Side-chain swaps in a minibinder against human Mucin-6

The starting design, a helical minibinder of 91 residues, had no well-defined position on its target, human Mucin-6 (MUC6). All structures and outcomes here were computed, with each verdict resting on a predicted interface and none on an experiment.

Target sequence: GHCSLEGGSFVTTFDARPYRFHGTCTYILLQSPQLPEDGALMAVYDKSGVSHSETSLVAVVYLSRQDKIVISQDEVVTNNGEAKWLPYKTRNITVFRQTSTHLQMATSFGLELVVQLRPIFQAYVTVGPQFRGQTRGLCGNFNGDTTDDFTTSMGIAEGTASLFVDSWRAGNCPAALERETDPCS

Starting binder: GSEELFERAKELIDRAIEAARRGDFEEAKRLLDEAFKLIEEAARRGLDEELIEALRWAAKLVREGIEAGNPKLIRVAKWLLMVVYWEVKRR

A model of the two together, with the target as the first chain:
Amino acid sequence: GHCSLEGGSFVTTFDARPYRFHGTCTYILLQSPQLPEDGALMAVYDKSGVSHSETSLVAVVYLSRQDKIVISQDEVVTNNGEAKWLPYKTRNITVFRQTSTHLQMATSFGLELVVQLRPIFQAYVTVGPQFRGQTRGLCGNFNGDTTDDFTTSMGIAEGTASLFVDSWRAGNCPAALERETDPCS
Amino acid sequence: GSEELFERAKELIDRAIEAARRGDFEEAKRLLDEAFKLIEEAARRGLDEELIEALRWAAKLVREGIEAGNPKLIRVAKWLLMVVYWEVKRR
């Protein structure tokens, strides 16, 4: 299964459903029982221009009980708060420079992340067949049916990307609707 | 009942990050020292080791960013603290 996060806050789910959203938060990209140690993949978005509709990916985070790996737009890779030189290896995870413009995080549990650093910070998530029907988050549920890919964290299928995306916020940040009505942001 | 200490420590780290982003490194260091004291008090009271480690991790990254003069580490710490908060709330 393939999920992509591309410029202009465009996302394509594991079931190939494209959408765009506008938000400045950390979002749950992928959760699954197939990820060890309660693992989750998350995406961080921030403003990329002067308007609130100009947001872009600034970091990707893999979080589990054992590892807290951050790959940032600034090309800094950390694990558990310490900056790491590449290639970087743990028991189950290897992070390395794939090319002059791409980093790769490979894992023993069927998750692969490729991060394009230039010209635009983008991310490409690949999961093995064992993840089929067992994913949640912005990358969808990987069940072969695009009609329910906008399933919220409460289990409700939505017809709009904005409600779906807001339900997957991680952390204490304003929902996109709240931000659009706040004159100071 | 150790949620209060966690929320206090998180707040101090947030404020330290903001002070560092403004260039007020003396205030940022003061806030981090205070945060580390709360984190260690929470550890002595038996707060969840995973939560303690996550708070130490975030505070350490901010301190390293300030000491090295590396704003990239301070920016990463901001994103990490948001992730740590979510992890605590999820569990």

Step 1. The binder received E50Y in helix 3, V76Y and W86F in helix 4, and R91W at its C-terminus, none at a position with reliable contacts. The predicted binding outcome, compared with the starting design, was a wash. The variant could not be placed with confidence either, and the start remained the running best.

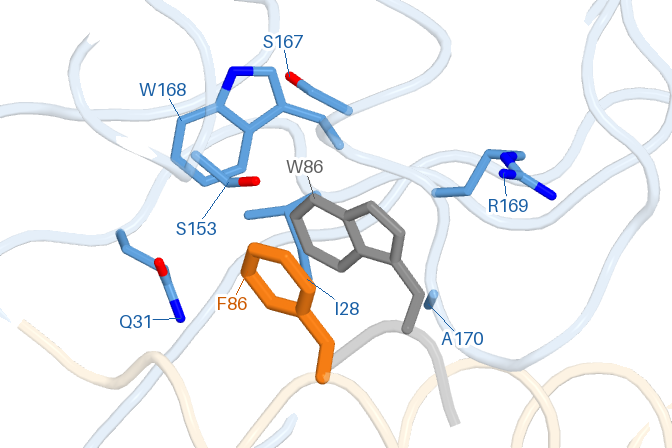
Binder swap W86F near target I28, Q31 and A170, with the old binder laid onto the new pose (old side chain gray, new one orange, target residues blue). These views use one predicted model apiece and draw its polar contacts as dashes; some don't hold up in repeat predictions, and the text doesn't count them.

Step 2. W57Y in helix 3 was combined with Y85W, W86F and K89D in helix 4, again with no known contacts for the old residues. Predicted binding by this variant far surpassed that of the start, and it became the running best. A defined pose appeared, in which binder Y57 lay against target K68 and hydrogen-bonded to target N80, while binder F86 rested on target I28, M42 and A170. Binder W85 and D89 made no lasting contact. The tyrosine's polar anchor and the phenyl ring's nonpolar seat were plausible contributors, but no swap was isolated.

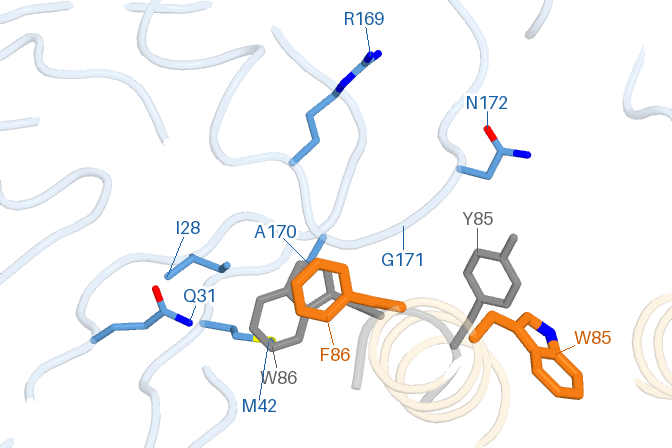
Binder swaps W86F and Y85W, with target I28, M42 and A170.

Step 3. M82Q replaced a helix 4 methionine that only grazed target C25, T26, A170 and C173. The variant was predicted to be on par with the running best and was not kept. The glutamine hydrogen-bonded to the backbone of target N172 and C173. Elsewhere, binder V83 reached target V61, and binder W79 left target V70. The new hydrogen bonds may have done little more than replace bonds to water.

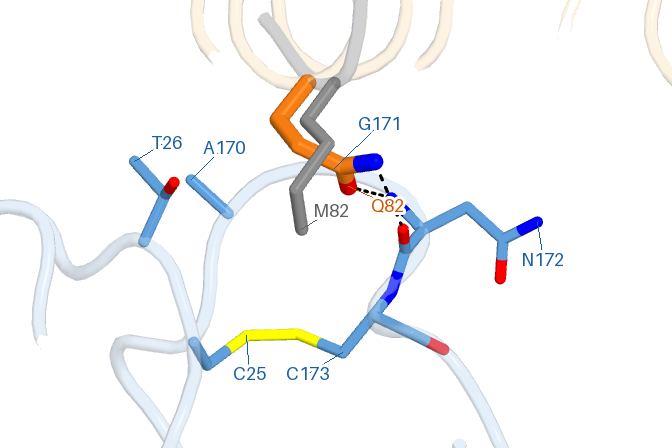
Binder swap M82Q, with target T26, N172 and C173.

Step 4. K72F and F86L changed both ends of helix 4, where the lysine had lain against target D74 and V76, and the phenylalanine against target I28, M42 and A170. Relative to the running best, the computed outcome was a loss, and both swaps were dropped. The pose shifted, bringing binder F72 to target E82 and binder L86 to target T26, M42, L63 and A170. Binder R75 gained a salt bridge to target E75, but binder Y57 lost both its partners. Either swap could have caused the shift that displaced this anchor.

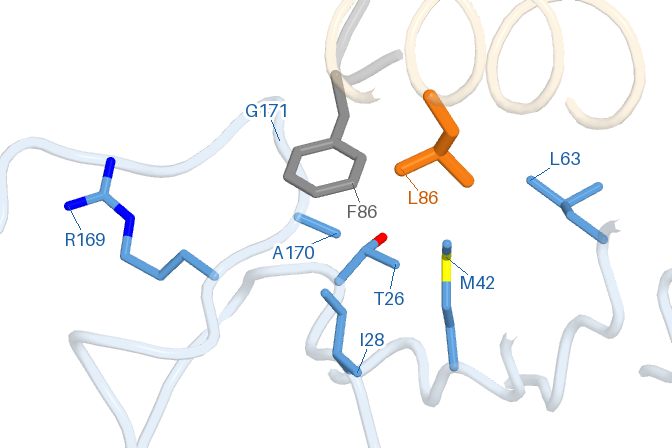
Binder swap F86L, with target T26, I28, M42 and L63.

Step 5. Y57W and F86W restored two original tryptophans, replacing the tyrosine at target K68 and N80 and the phenylalanine at target I28, M42 and A170. Modelled binding trailed far behind that of the running best, which stood. No reliable pose remained, so the retained Y85W and K89D were insufficient alone. Losing the tyrosine's hydrogen bond was a possible cause, though the two reversions were not separated.

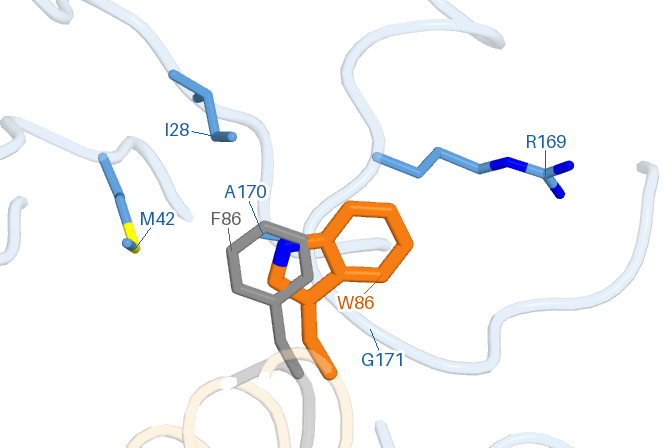
Binder swap F86W, with target I28, M42 and A170.

Step 6. A54D, at a helix 3 position without a consistent target partner, was paired with F86W over target I28, M42 and A170. The variant was predicted to be a far poorer binder than the running best and was discarded. It had no dependable pose from which to read a reason. An aspartate, being charged and a weak helix former, might have disturbed helix 3 about a turn from binder Y57.

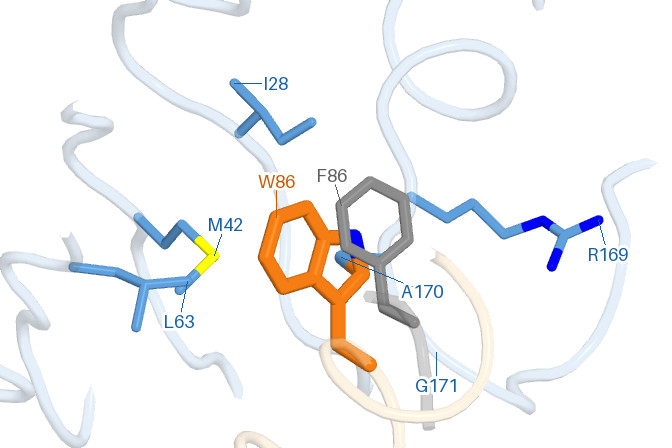
Binder swap F86W, with target I28, M42, L63 and A170.

Step 7. F86W, over the same nonpolar patch, was next paired with K78R, at a helix 4 lysine that made no lasting target contact. The predicted outcome was a gain, and this variant became the running best. Binder W86 kept the phenylalanine's three partners, and binder R78 acquired none. The larger ring may have covered the patch more fully, although the arginine could also have contributed. Because tryptophan could evidently fit here, Y57W and A54D became the likelier causes of the two preceding losses.

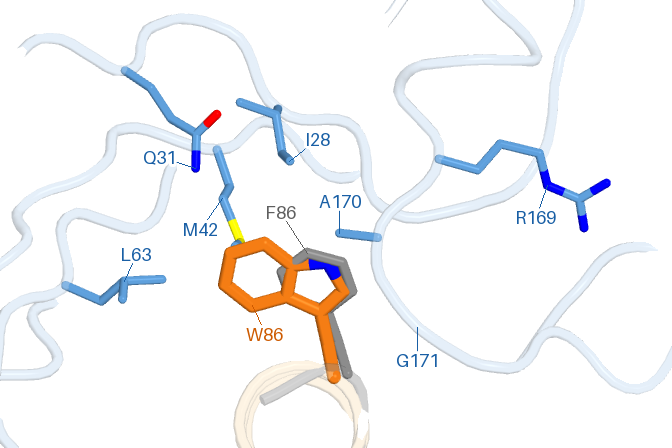
Binder swap F86W, with target I28, Q31, M42 and A170.

Step 8. K72R altered the lysine lying on target D74 and V76, while R78K reverted a side chain with no regular partner. Computed binding fell short of that of the running best, and neither swap was retained. Binder R72 kept both contacts and added a hydrogen bond to the backbone of target D74, so the contacts did not explain the loss.

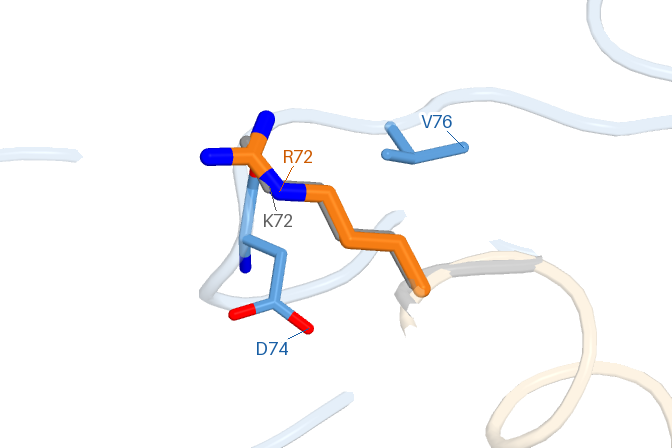
Binder swap K72R, with target D74 and V76.

Step 9. L73W enlarged a helix 4 leucine that touched target A83, and R78K again replaced the unpartnered arginine. The result was expected to bind far more weakly than the running best and was set aside. The defined pose disappeared. Since a pose had survived R78K in step 8, the likelier cause was a tryptophan too bulky for the leucine's site.

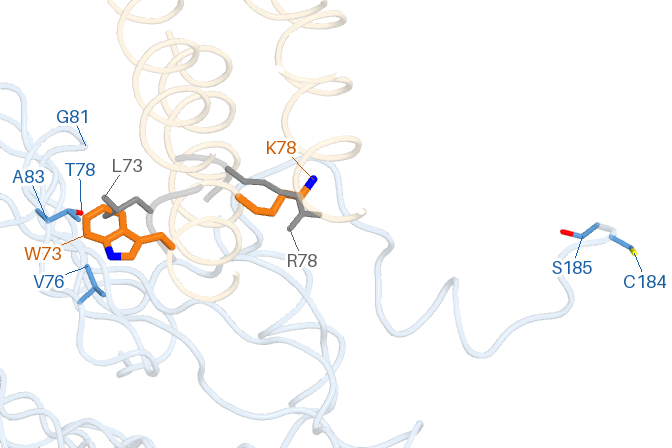
Binder swaps L73W and R78K, with target V76, T78 and A83.

Step 10. A77V, R78A and M82V were made in helix 4, where the alanine and arginine had no steady partners and the methionine brushed target G171 and N172. The modelled outcome was a slight gain, and all three passed into the running best. Binder V77 and A78 did not engage the target, and V82 only skimmed target T26 and A170. Binder W86 added target L63, while binder W79 and V83 lost target V70 and M42, respectively. The helix may have settled a little differently, but no single swap could be credited.

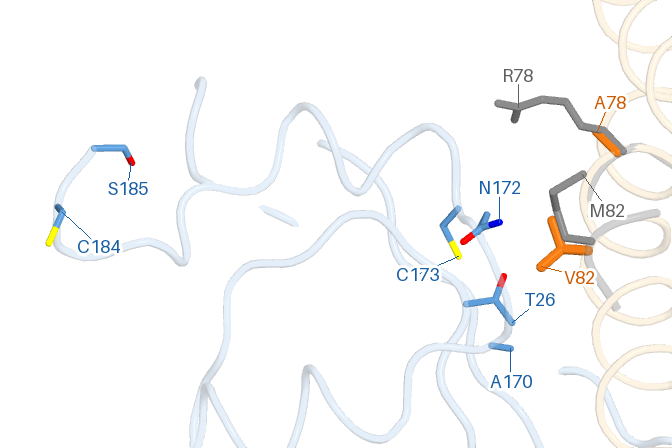
Binder swaps M82V and R78A, with target T26, A170 and N172.

Step 11. G65A added a methyl group at a helix 3 position clear of the target. Predicted binding resembled that of the running best, which was retained. The alanine also made no contact, and any helix stabilization it offered apparently mattered little to the interface.

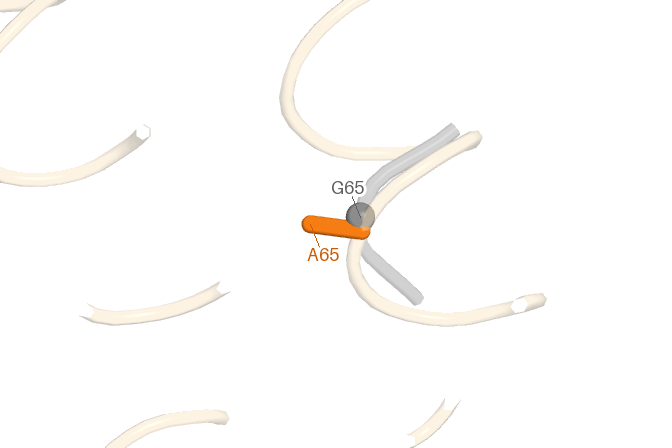
Binder swap G65A, with no target residue near enough to draw.

Step 12. K37E in helix 2, G65A and A78R all replaced residues without persistent target contacts. The variant was computed to be about level with the running best and was not adopted. None of the new side chains engaged the target, which probably accounted for the tie. Binder V83 regained target M42, while binder R91 came near the like-charged target R65.

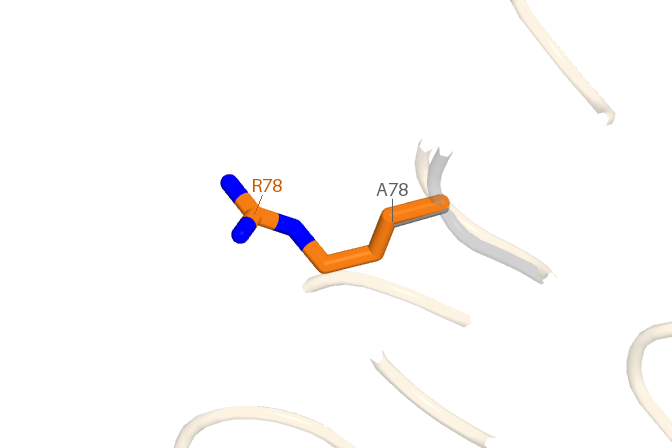
Binder swap A78R, with no target residue within drawing range.

Step 13. V77A and A78K, both at positions lacking target partners, accompanied V82Q, whose valine lightly touched target T26 and A170. The predicted outcome was a slight loss, leaving the running best unchanged. Binder Q82 hydrogen-bonded to the backbone of target N172, as in step 3 without evident benefit. Binder W79 recovered target V70, but binder W86 lost target L63, perhaps undoing the small adjustment of step 10.

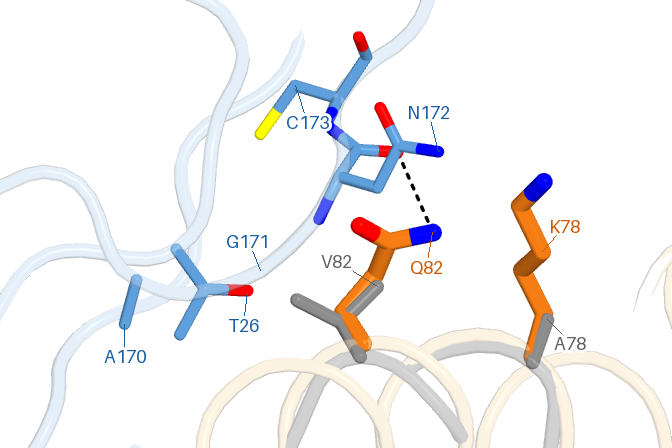
Binder swaps V82Q and A78K, with target T26, A170 and N172.

Step 14. K72Y, W79V and V83I changed the contact face of helix 4. The lysine had touched target D74 and V76, the tryptophan target V44, V58, A59 and S72, and the valine target L63 and K68. Modelled binding trailed that of the running best, and the swaps were rejected. Binder Y72 kept the lysine's partners and I83 added target M42 and V61, but binder V79 reached only target V44. Binder Y57 lost both its contacts, and binder W86 lost target L63. Valine was probably too small to span the tryptophan's patch, though the other swaps may have shared responsibility.

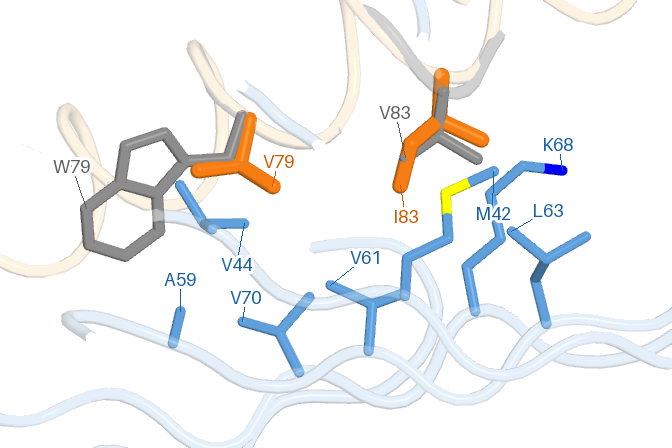
Binder swaps V83I and W79V, with target M42, V44, V61 and L63.

The best design overall came from step 10 and carried W57Y, A77V, K78A, M82V, Y85W and K89D, with position 86 back at tryptophan. Its interface was modelled with confidence, and it was predicted to bind far better than the start.

Final binder: GSEELFERAKELIDRAIEAARRGDFEEAKRLLDEAFKLIEEAARRGLDEELIEALRYAAKLVREGIEAGNPKLIRVVAWLLVVVWWEVDRR

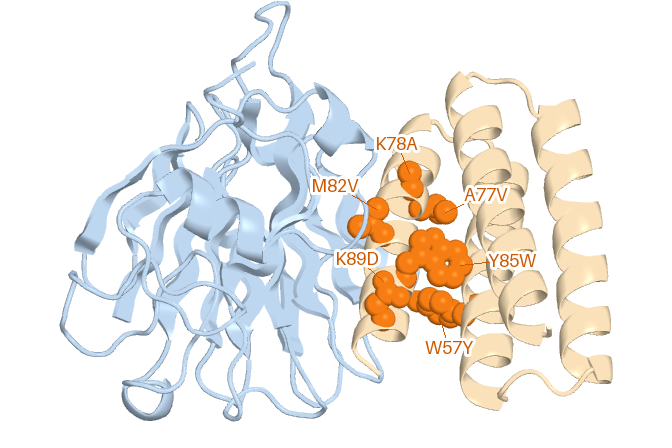
The final complex, with the target pale blue, the binder pale orange and side chains that differ from the start as orange spheres.

For this target, the predictions favored a helix laying a nonpolar face across the strands. Large aromatic side chains suited binder position 79, over target V44, V58, A59 and S72, and position 86, over target I28, M42, L63 and A170. Aliphatic binder residues V76, L80 and V83 completed that face. Charged residues flanked it, with binder K72 lying on target D74 and V76, and binder R75 and E87 forming salt bridges to target D74 and K68, respectively, although neither bridge was tested by a swap. On helix 3, tyrosine at binder position 57 was common to every confidently placed design, and in the final one it met target K68 and N80.

The predictions disfavored variants with tryptophan at binder position 57 or 73, aspartate at 54, valine at 79, leucine at 86, or phenylalanine, arginine or tyrosine at 72, though each was judged alongside other changes. They showed no benefit from glutamine's backbone hydrogen bonds at binder position 82, where a small nonpolar residue sufficed.